# Designing a minibinder against an HxlR family regulator

The target, a DNA-binding HxlR family transcriptional regulator from Micromonosporaceae: MTTTAPPPMPVPSPGELPGEFVYDAALPNCPARQLLDQIGTRWSNLMLIAMTDGPRRYTELLRFVPGASRKMVTQTLRMLERNGMVERTITPTVPVRVDYALTGLGRSLLPLVWAVKVWAESHMDTVASAREDYDARETPPVSELNRRG

The starting binder, a 92-residue minibinder: SDDDDLDEEELKLMIYNAQEELDDEVEDGDLELTEDAFKDLKKAARKYIKKSGGKNKKFIKFIYDNVKYNAKKVKGTLKDEMEDFAKEIKQQ

Computed backbone of the complex, before any changes:
């Protein structure tokens, strides 16, 4: 740690906070980091969004994300269930129904997921322009290559 | 990799989901989508029976009952295929 510049606003060091159950996803072994890895995926977010207005059948969820494989959707829903975000109800009749719904915990996450979605949709033109500028620097013009070589 | 990495419980979930999809596609009457859903169900069911060693008789009967139900609602070659698969399941 250097002392040559004023420190930013104080931030607690890892392990500085009291209590036996202090979680800090910046620490490599924290379970909260594993949770962030699992719920930070496109498929997790889209499944949660799909259940915003109430329970959904498996087939409705599958149709909500065309292009996702059946394996991917099933595995994502199982992961969300394992983390307490989603409830699964199987009605083993003939024909069968498989229903998924957000738990209270899953619903508490929804506003954050929606905020990220809206942010991405609202700023896509800016992001696209930045991508174009970056890509132009990574593929130099032929005239520049000839000047150097 | 392929579906060989799935444990028994994940295969059961895939079967439940495939059966719901099959039921919907049979109801909608789209032959191509119905054939695709049935192919996926057969694949998952065969893997489950192999991995479980055929031990969960109640669940295997549940698969059989759903296939027979859908076979009554379809016609032609697809009906024959569903009846054949139901026989395959019953025999283990």

The site combines helices with a neighboring pair of strands and the loop between them. Much of it is basic: the target's Arg57, Arg63, Arg70, Lys71, Arg78, Arg88 and Arg97 all lie here. Beside them is a greasier patch formed by Ile90, Pro92, Val94, Pro95 and Val96, while Tyr58, Thr59, Thr74, Gln75 and Tyr100 offer polar groups.

The starting binder brings many acids. Its first helix runs along the basic surface, its third helix covers the greasy loop, and Asp40 on its second helix pairs with the target's Arg70. Structures and binding effects here are all computed, none measured, so every outcome below is a prediction. Each variant is compared with the baseline, meaning the best design so far.

## 1. Asp23 to Ser

Asp23 sits on the binder's first helix. It packs against the target's Pro95, and its side chain hydrogen-bonds to the backbone of Val96. The mutation puts a small, uncharged side chain there.

Carrying Asp23 to Ser, the binder is probably a stronger binder than the baseline, and the mutation is kept.

Ser23 still packs on Pro95, but the hydrogen bond to Val96 is gone. The contacts therefore don't explain the predicted gain; on their own they would suggest a small loss.

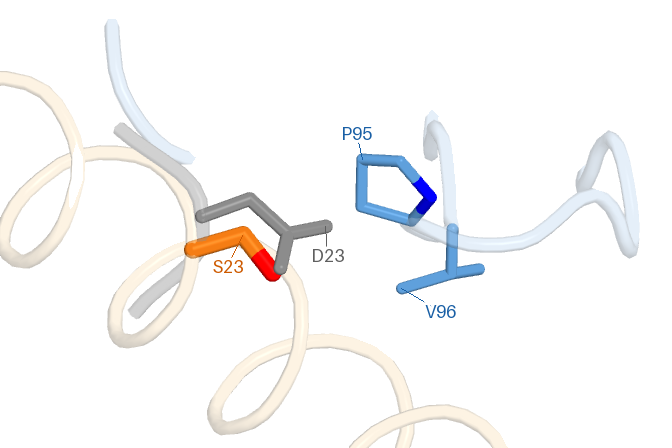
Asp23 to Ser near the target's Pro95 and Val96, with the old side chain gray, the new one orange and the target's residues blue. In every panel, a dashed line is a polar contact in that particular model; the text counts only contacts that most of the models share.

## 2. Glu20 to Asp, with Asp65 to Tyr

Glu20, on the first helix, forms a salt bridge with the target's Arg57, packs on Arg57, Tyr58 and Thr59, and hydrogen-bonds to Thr59 and to the backbone of Tyr58 and Thr59. Asp65, on the third helix, only grazes Val94. One mutation shortens an acid; the other swaps an acid for a large aromatic.

Glu20 to Asp with Asp65 to Tyr: a better binder, by prediction. Both mutations enter the baseline.

Asp20 keeps the salt bridge with Arg57, now packs on Arg57, Arg97 and Val98, and hydrogen-bonds to the backbone of Val98. Tyr65 still makes only slight contact with Val94. Elsewhere, the binder's Asn17 gains a hydrogen bond to the target's Tyr100. The shorter acid may simply suit this spot better, but the two mutations are not separated here.

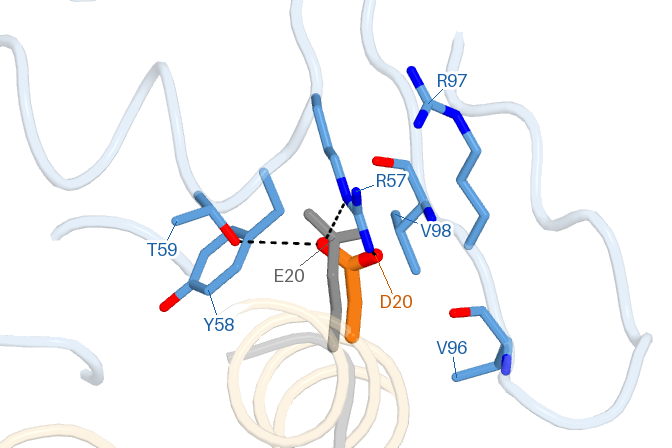
Glu20 to Asp among the target's Arg57, Tyr58, Thr59, Val96, Arg97 and Val98.

## 3. Asn17 to Tyr, with Asn66 to Met

Asn17 lies mid-way along the first helix, packing on the target's Tyr58 and hydrogen-bonding to Thr74 and Tyr100. Asn66, on the third helix, packs on Val96 and hydrogen-bonds to its backbone. Both small polar residues give way to larger side chains.

Note re Asn17 to Tyr and Asn66 to Met: the pair is predicted to weaken affinity for the target, and by a large margin. The baseline stands.

The model finds no dependable placement for this variant, so there are no new contacts to read. A likely problem is bulk where compact polar side chains had fitted, though the blame cannot be divided between the two positions.

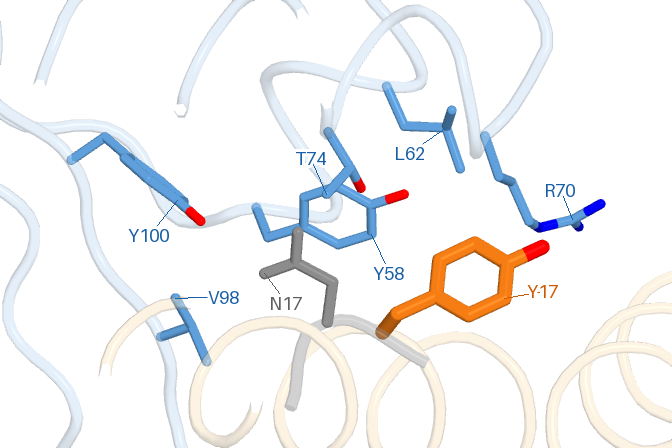
Asn17 to Tyr, laid onto the earlier design's pose, near the target's Tyr58, Leu62, Arg70, Thr74, Val98 and Tyr100.

## 4. Asn17 to Leu

Here Asn17 changes alone, from the same baseline. Its packing on the target's Tyr58 and its hydrogen bonds to Thr74 and Tyr100 are again at stake, this time against a purely hydrophobic side chain.

On the matter of Asn17 to Leu, predicted binding suffers badly, and the mutation is dropped.

Once more the binder has no reliable modeled position on the target. Leucine cannot form the hydrogen bonds that asparagine makes, which probably matters next to Thr74 and Tyr100. With only one residue changed, the large predicted loss belongs to this position.

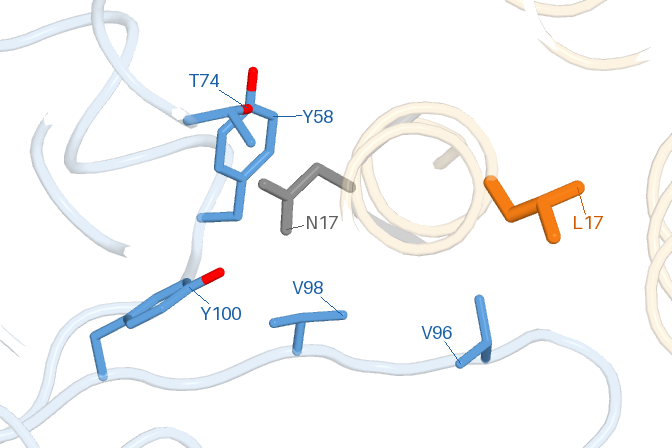
Asn17 to Leu, laid onto the earlier design's pose, near the target's Tyr58, Thr74, Val96, Val98 and Tyr100.

## 5. Asp36 to Leu, with Phe62 to Tyr

Asp36, on the second helix, comes only marginally within reach of the target's Arg70. Phe62, on the third helix, packs on Pro92 and Val96. The first mutation removes a charge; the second adds a hydroxyl to an aromatic ring.

It seems that Asp36 to Leu and Phe62 to Tyr, when placed in the baseline, are together inconsequential for predicted binding. Neither is carried forward.

Leu36 has no lasting contact with the target. Tyr62 packs on Pro92, Thr93, Val94 and Val96 and hydrogen-bonds to the backbone of Thr93. These extra contacts bring no predicted gain, perhaps because the ring was already well packed.

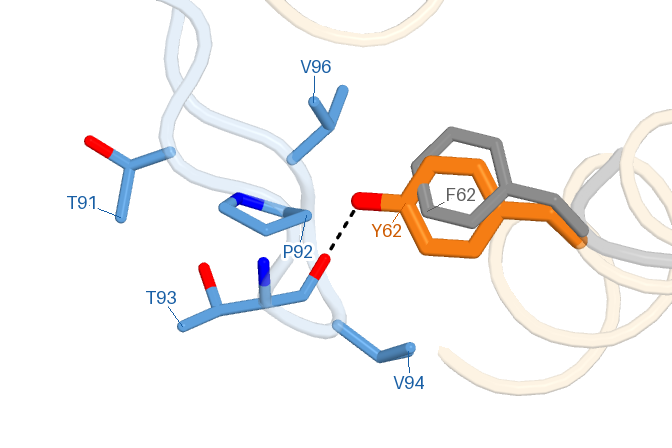
Phe62 to Tyr beside the target's Thr91, Pro92, Thr93, Val94 and Val96.

## 6. Glu10 to Ser, with Met14 to Glu and Tyr16 to Phe

All three residues are on the first helix. Glu10 forms a salt bridge with the target's Arg78 and hydrogen-bonds to Gln75; Met14 packs on Lys71 and Thr74; Tyr16 packs on Ile90. The mutations remove one acid, introduce another and strip a hydroxyl from a ring.

Carrying Glu10 to Ser, Met14 to Glu and Tyr16 to Phe, the binder is probably a weaker binder than the baseline, which stays unchanged.

Ser10 keeps only a hydrogen bond to Arg78, and Glu14 has just loose contact with Lys71, Thr74 and Gln75. Phe16 packs on both Ile90 and Val96. The lost charge opposite Arg78 and the lost packing at position 14 are both plausible causes, but neither is isolated.

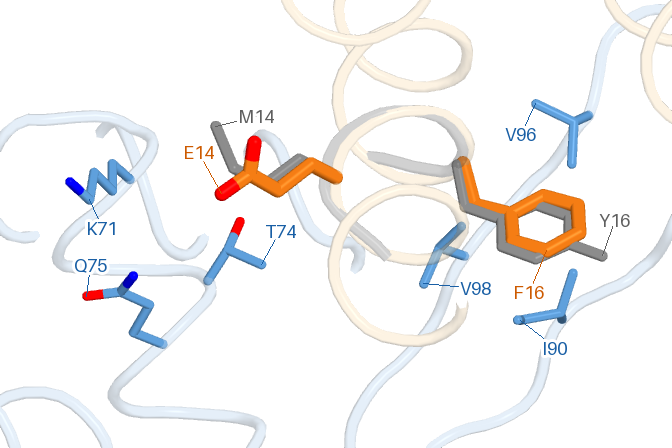
Tyr16 to Phe and Met14 to Glu near the target's Lys71, Thr74, Gln75, Ile90, Val96 and Val98.

## 7. Ala37 to Glu, with Tyr69 to Ile

Ala37, on the second helix, lies at the edge of contact with the target's Arg70. Tyr69, on the third helix, packs on Val94 and Pro95. One mutation adds an acid near an arginine; the other replaces an aromatic ring with a branched aliphatic chain.

Ala37 to Glu with Tyr69 to Ile: a much worse binder, by prediction. Both are set aside.

No trustworthy pose emerges, so the new contacts are unknown. Losing the broad ring over Val94 and Pro95 may contribute, but the larger side chain at position 37 is equally open to suspicion.

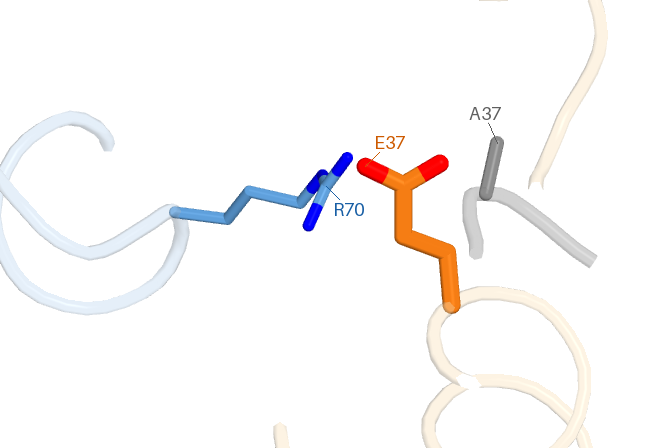
Ala37 to Glu, laid onto the earlier design's pose, near the target's Arg70.

## 8. Gln19 to Leu

Gln19, on the first helix, has only a passing contact with the target's Val96. The mutation exchanges its polar side chain for a hydrophobic one of similar length.

Note re Gln19 to Leu: it is predicted to improve affinity for the target. Leu19 becomes part of the baseline.

Leu19 now packs properly on Val96, and the binder's Glu21 gains packing on the target's Thr59. The probable reason is a simple match, with a hydrophobic side chain meeting a hydrophobic neighbor.

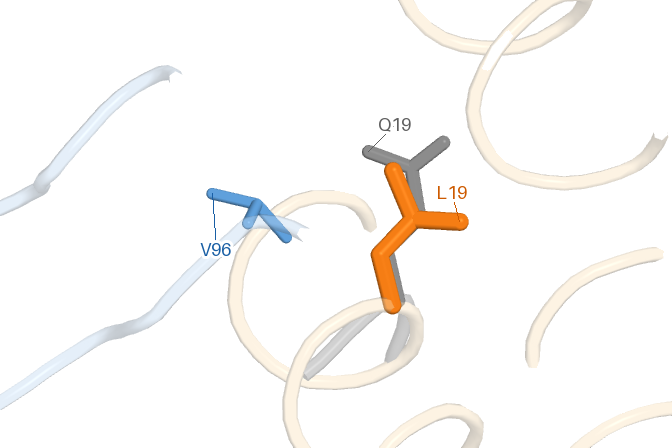
Gln19 to Leu beside the target's Val96.

## 9. Tyr16 to Met, with Leu19 to Pro and Asp24 to Glu

Three first-helix residues change. Tyr16 packs on the target's Ile90 and Val96, and Leu19 on Val96. Asp24 forms salt bridges with Arg57 and Arg63 and hydrogen-bonds to Thr59.

On the matter of Tyr16 to Met, Leu19 to Pro and Asp24 to Glu, predicted binding suffers severely. The baseline is retained.

The model cannot place this variant with any confidence. Proline tends to disrupt helices, so position 19 is a natural suspect, but the other two mutations also alter contacting residues and no variant separates them.

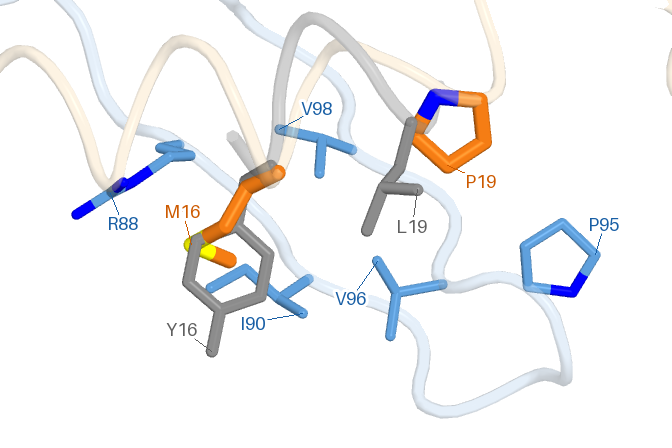
Tyr16 to Met and Leu19 to Pro near the target's Arg88, Ile90, Pro95, Val96 and Val98.

## 10. Leu19 to Gln, with Asp20 to Glu and Gln91 to Lys

Leu19 packs on the target's Val96. Asp20 forms a salt bridge with Arg57, packs on Arg57, Arg97 and Val98, and hydrogen-bonds to the backbone of Val98. Gln91, on the last helix, has no stable contact with the target. The first two mutations restore the starting residues.

It seems that Leu19 to Gln, Asp20 to Glu and Gln91 to Lys, when placed in the baseline, are together strongly unfavorable to predicted binding. None is kept.

Gln19 falls back to a slight touch on Val96. Glu20 keeps its salt bridge and hydrogen-bonds to Thr59, but loses Val98. Lys91 stays clear of the target. The weaker hydrophobic contact at position 19 probably contributes, though the size of the drop isn't explained by the contacts.

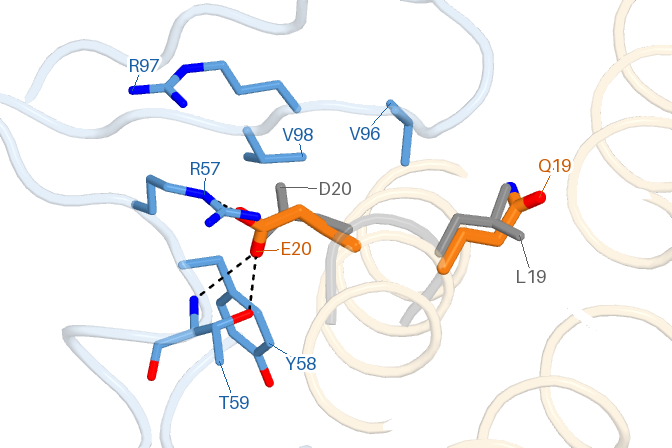
Asp20 to Glu and Leu19 to Gln near the target's Arg57, Tyr58, Thr59, Val96, Arg97 and Val98.

## 11. Phe62 to Leu

Phe62, on the third helix, packs on the target's Pro92 and Val96. The mutation keeps the position hydrophobic but removes the ring.

Carrying Phe62 to Leu, the binder is probably no different a binder from the baseline, so phenylalanine stays for now.

Leu62 packs on the same two residues, and the binder's Asn66 gains a hydrogen bond to the backbone of Thr93. Hydrophobic contact seems to be enough here without an aromatic ring.

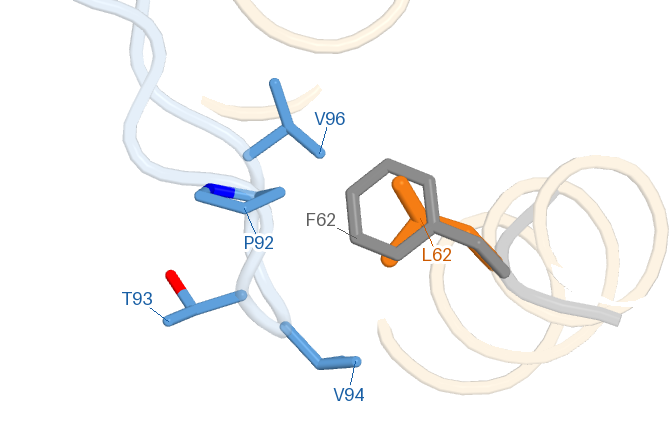
Phe62 to Leu beside the target's Pro92, Thr93, Val94 and Val96.

## 12. Tyr65 to Leu

Tyr65, on the third helix, packs on the target's Val94. Leucine is smaller and lacks both ring and hydroxyl.

Tyr65 to Leu: no change in binding is predicted, and the baseline keeps its tyrosine.

Leu65 also packs on Val94. The binder's Asp24 loses its hydrogen bond to Thr59, without a visible predicted cost. Position 65 probably contributes too little for this swap to matter.

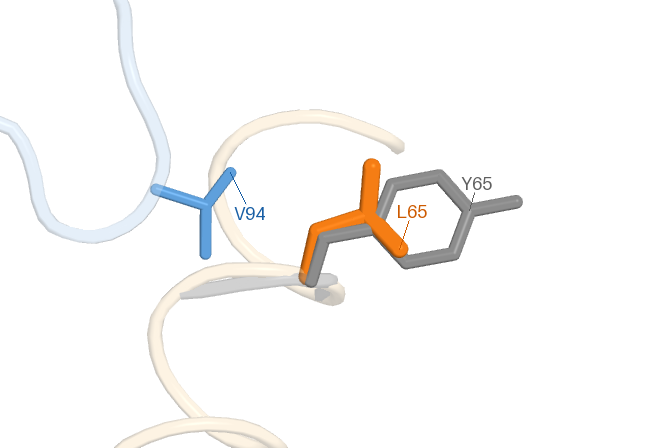
Tyr65 to Leu beside the target's Val94.

## 13. Leu6 to Ala, with Ala37 to Leu

Leu6, in the loop before the first helix, has no steady contact with the target in this baseline. Ala37, on the second helix, comes just close enough to brush Arg70. One side chain shrinks and the other grows.

Note re Leu6 to Ala and Ala37 to Leu: together they are predicted to weaken affinity for the target, by a wide margin. Neither is adopted.

Ala6 still touches nothing, while Leu37 packs on Arg70. Meanwhile the binder's Leu19 loses Val96, and Asp40 loses its packing on Arg70. The larger residue at position 37 may be crowding the second helix, but the pair is not separated.

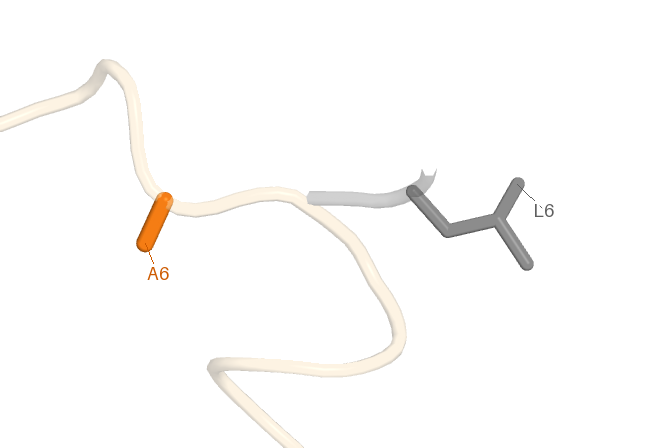
Leu6 to Ala, with the old binder laid onto the new pose and no target residue close enough to be drawn.

## 14. Tyr65 to Thr

Tyr65 is tried again, its packing on the target's Val94 now passing to a small, partly polar side chain.

On the matter of Tyr65 to Thr, predicted binding is unaffected, and tyrosine remains.

Thr65 packs on Val94 as well. New polar contacts appear elsewhere, including a salt bridge from the binder's Asp5 to Lys71, but they bring no predicted advantage. Tyrosine, leucine and threonine appear interchangeable here, which suggests an undemanding position.

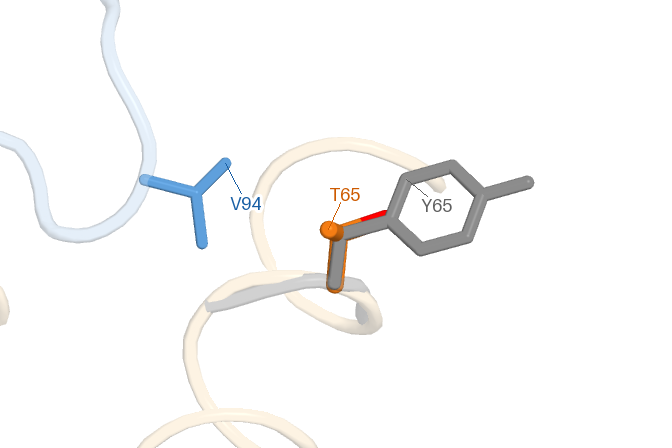
Tyr65 to Thr beside the target's Val94.

## 15. Glu21 to Tyr

Glu21, on the first helix, forms a salt bridge with the target's Arg70 and packs on Tyr58, Thr59, Leu62 and Arg70. The mutation replaces the acid with a bulky aromatic.

It seems that Glu21 to Tyr, when placed in the baseline, is strongly unfavorable to predicted binding. Glu21 stays.

Tyr21 packs on Tyr58, Leu62 and Arg70 but has no polar link to the target. The binder's Met14 also loses its packing on Lys71 and Thr74. The large ring probably disturbs its surroundings without replacing the lost polar contact.

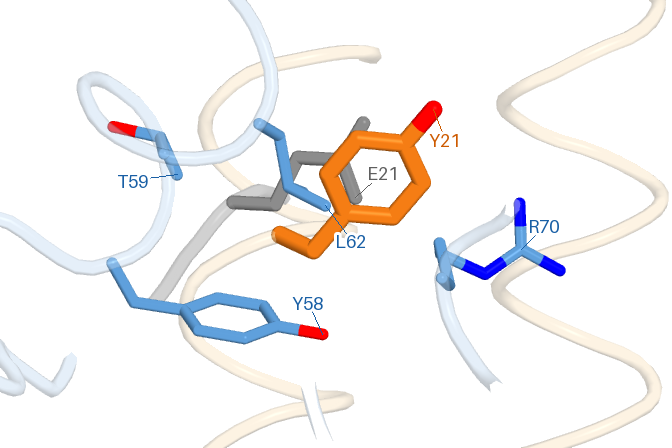
Glu21 to Tyr near the target's Tyr58, Thr59, Leu62 and Arg70.

## 16. Glu21 to Asn, with Asp28 to Gln and Phe62 to Leu

Glu21 again gives up its salt bridge with the target's Arg70, this time to a small polar side chain. Asp28, farther along the first helix, has a salt bridge with Arg63. Phe62 packs on Pro92 and Val96.

Carrying Glu21 to Asn, Asp28 to Gln and Phe62 to Leu, the binder is probably a stronger binder than the baseline, and all three are taken up.

Asn21 packs on Tyr58 and hydrogen-bonds to Thr59 and Arg70. Gln28 barely reaches Arg63, and Leu62 keeps the packing of Phe62. Since Phe62 to Leu alone made no predicted difference, the gain probably needs one or both of the others; a compact polar residue at position 21 is a plausible contributor.

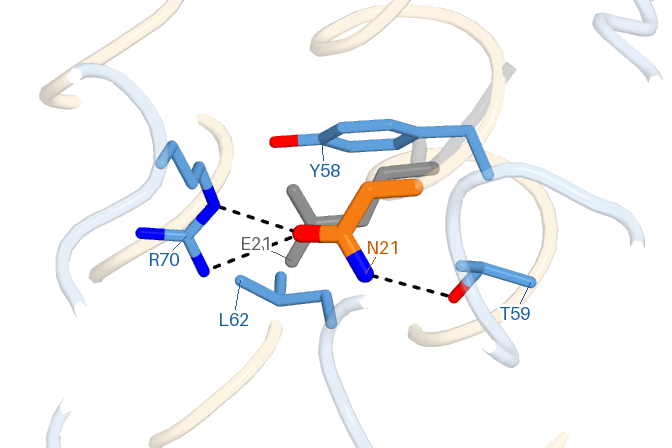
Glu21 to Asn near the target's Tyr58, Thr59, Leu62 and Arg70.

## 17. Glu10 to Asp

Glu10, near the start of the first helix, forms a salt bridge with the target's Arg78 and both packs on and hydrogen-bonds to Gln75. The mutation keeps the charge on a shorter side chain.

Glu10 to Asp: no change in binding, by prediction. Glutamate is retained.

Asp10 keeps the salt bridge and packs on Arg78, but gives up Gln75. The preserved charge probably offsets that loss.

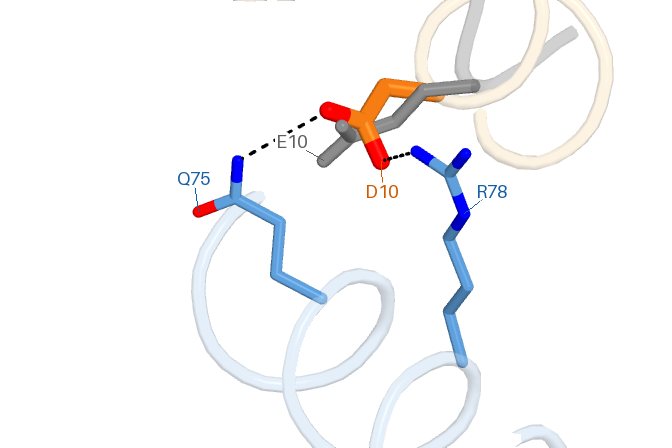
Glu10 to Asp near the target's Gln75 and Arg78.

## The final design

The best design overall is the baseline set by variant 16. It differs from the start by Gln19 to Leu, Glu20 to Asp, Glu21 to Asn, Asp23 to Ser, Asp28 to Gln, Phe62 to Leu and Asp65 to Tyr. It is predicted to bind far better than the starting design, in a confidently modeled pose.

The final binder: SDDDDLDEEELKLMIYNALDNLSDEVEQGDLELTEDAFKDLKKAARKYIKKSGGKNKKFIKLIYYNVKYNAKKVKGTLKDEMEDFAKEIKQQ

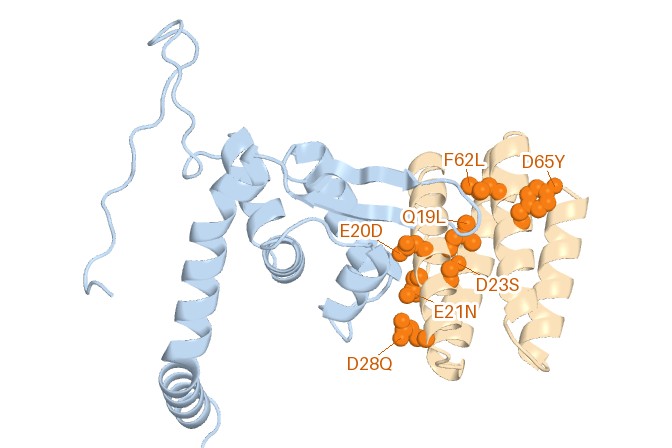
The whole final complex, with the target pale blue, the binder pale orange and the side chains that differ from the start shown as orange spheres.

## What this target wants from a binder

The predictions favor a first helix that carries most of the interface, with acids placed opposite particular basic residues. Position 10 does well with an acid facing Arg78, and either length serves. At position 20, aspartate looks preferable to glutamate against Arg57, although both comparisons included other mutations. Asp24 bridges Arg57 and Arg63 and is best left alone, but its one replacement was not tested by itself. More acid is not always better: serine is favored over aspartate at position 23.

Between those acids, the helix needs compact polar side chains. Asn17 is the clearest case, since leucine alone is predicted to be very costly. Position 21 tolerates asparagine in a favorable combination, while tyrosine alone is strongly disfavored.

The greasy loop wants hydrophobic partners. Leucine at position 19 suits Val96, and position 62 accepts phenylalanine or leucine, with tyrosine also tolerated in combination. Tyr16 and Tyr69 are sensible to keep, though the evidence comes only from combined mutations. Position 65 is permissive.

What the predictions advise against is bulk or purely hydrophobic character at position 17, a large aromatic at position 21 and, more tentatively, proline within the first helix or anything larger than alanine at position 37.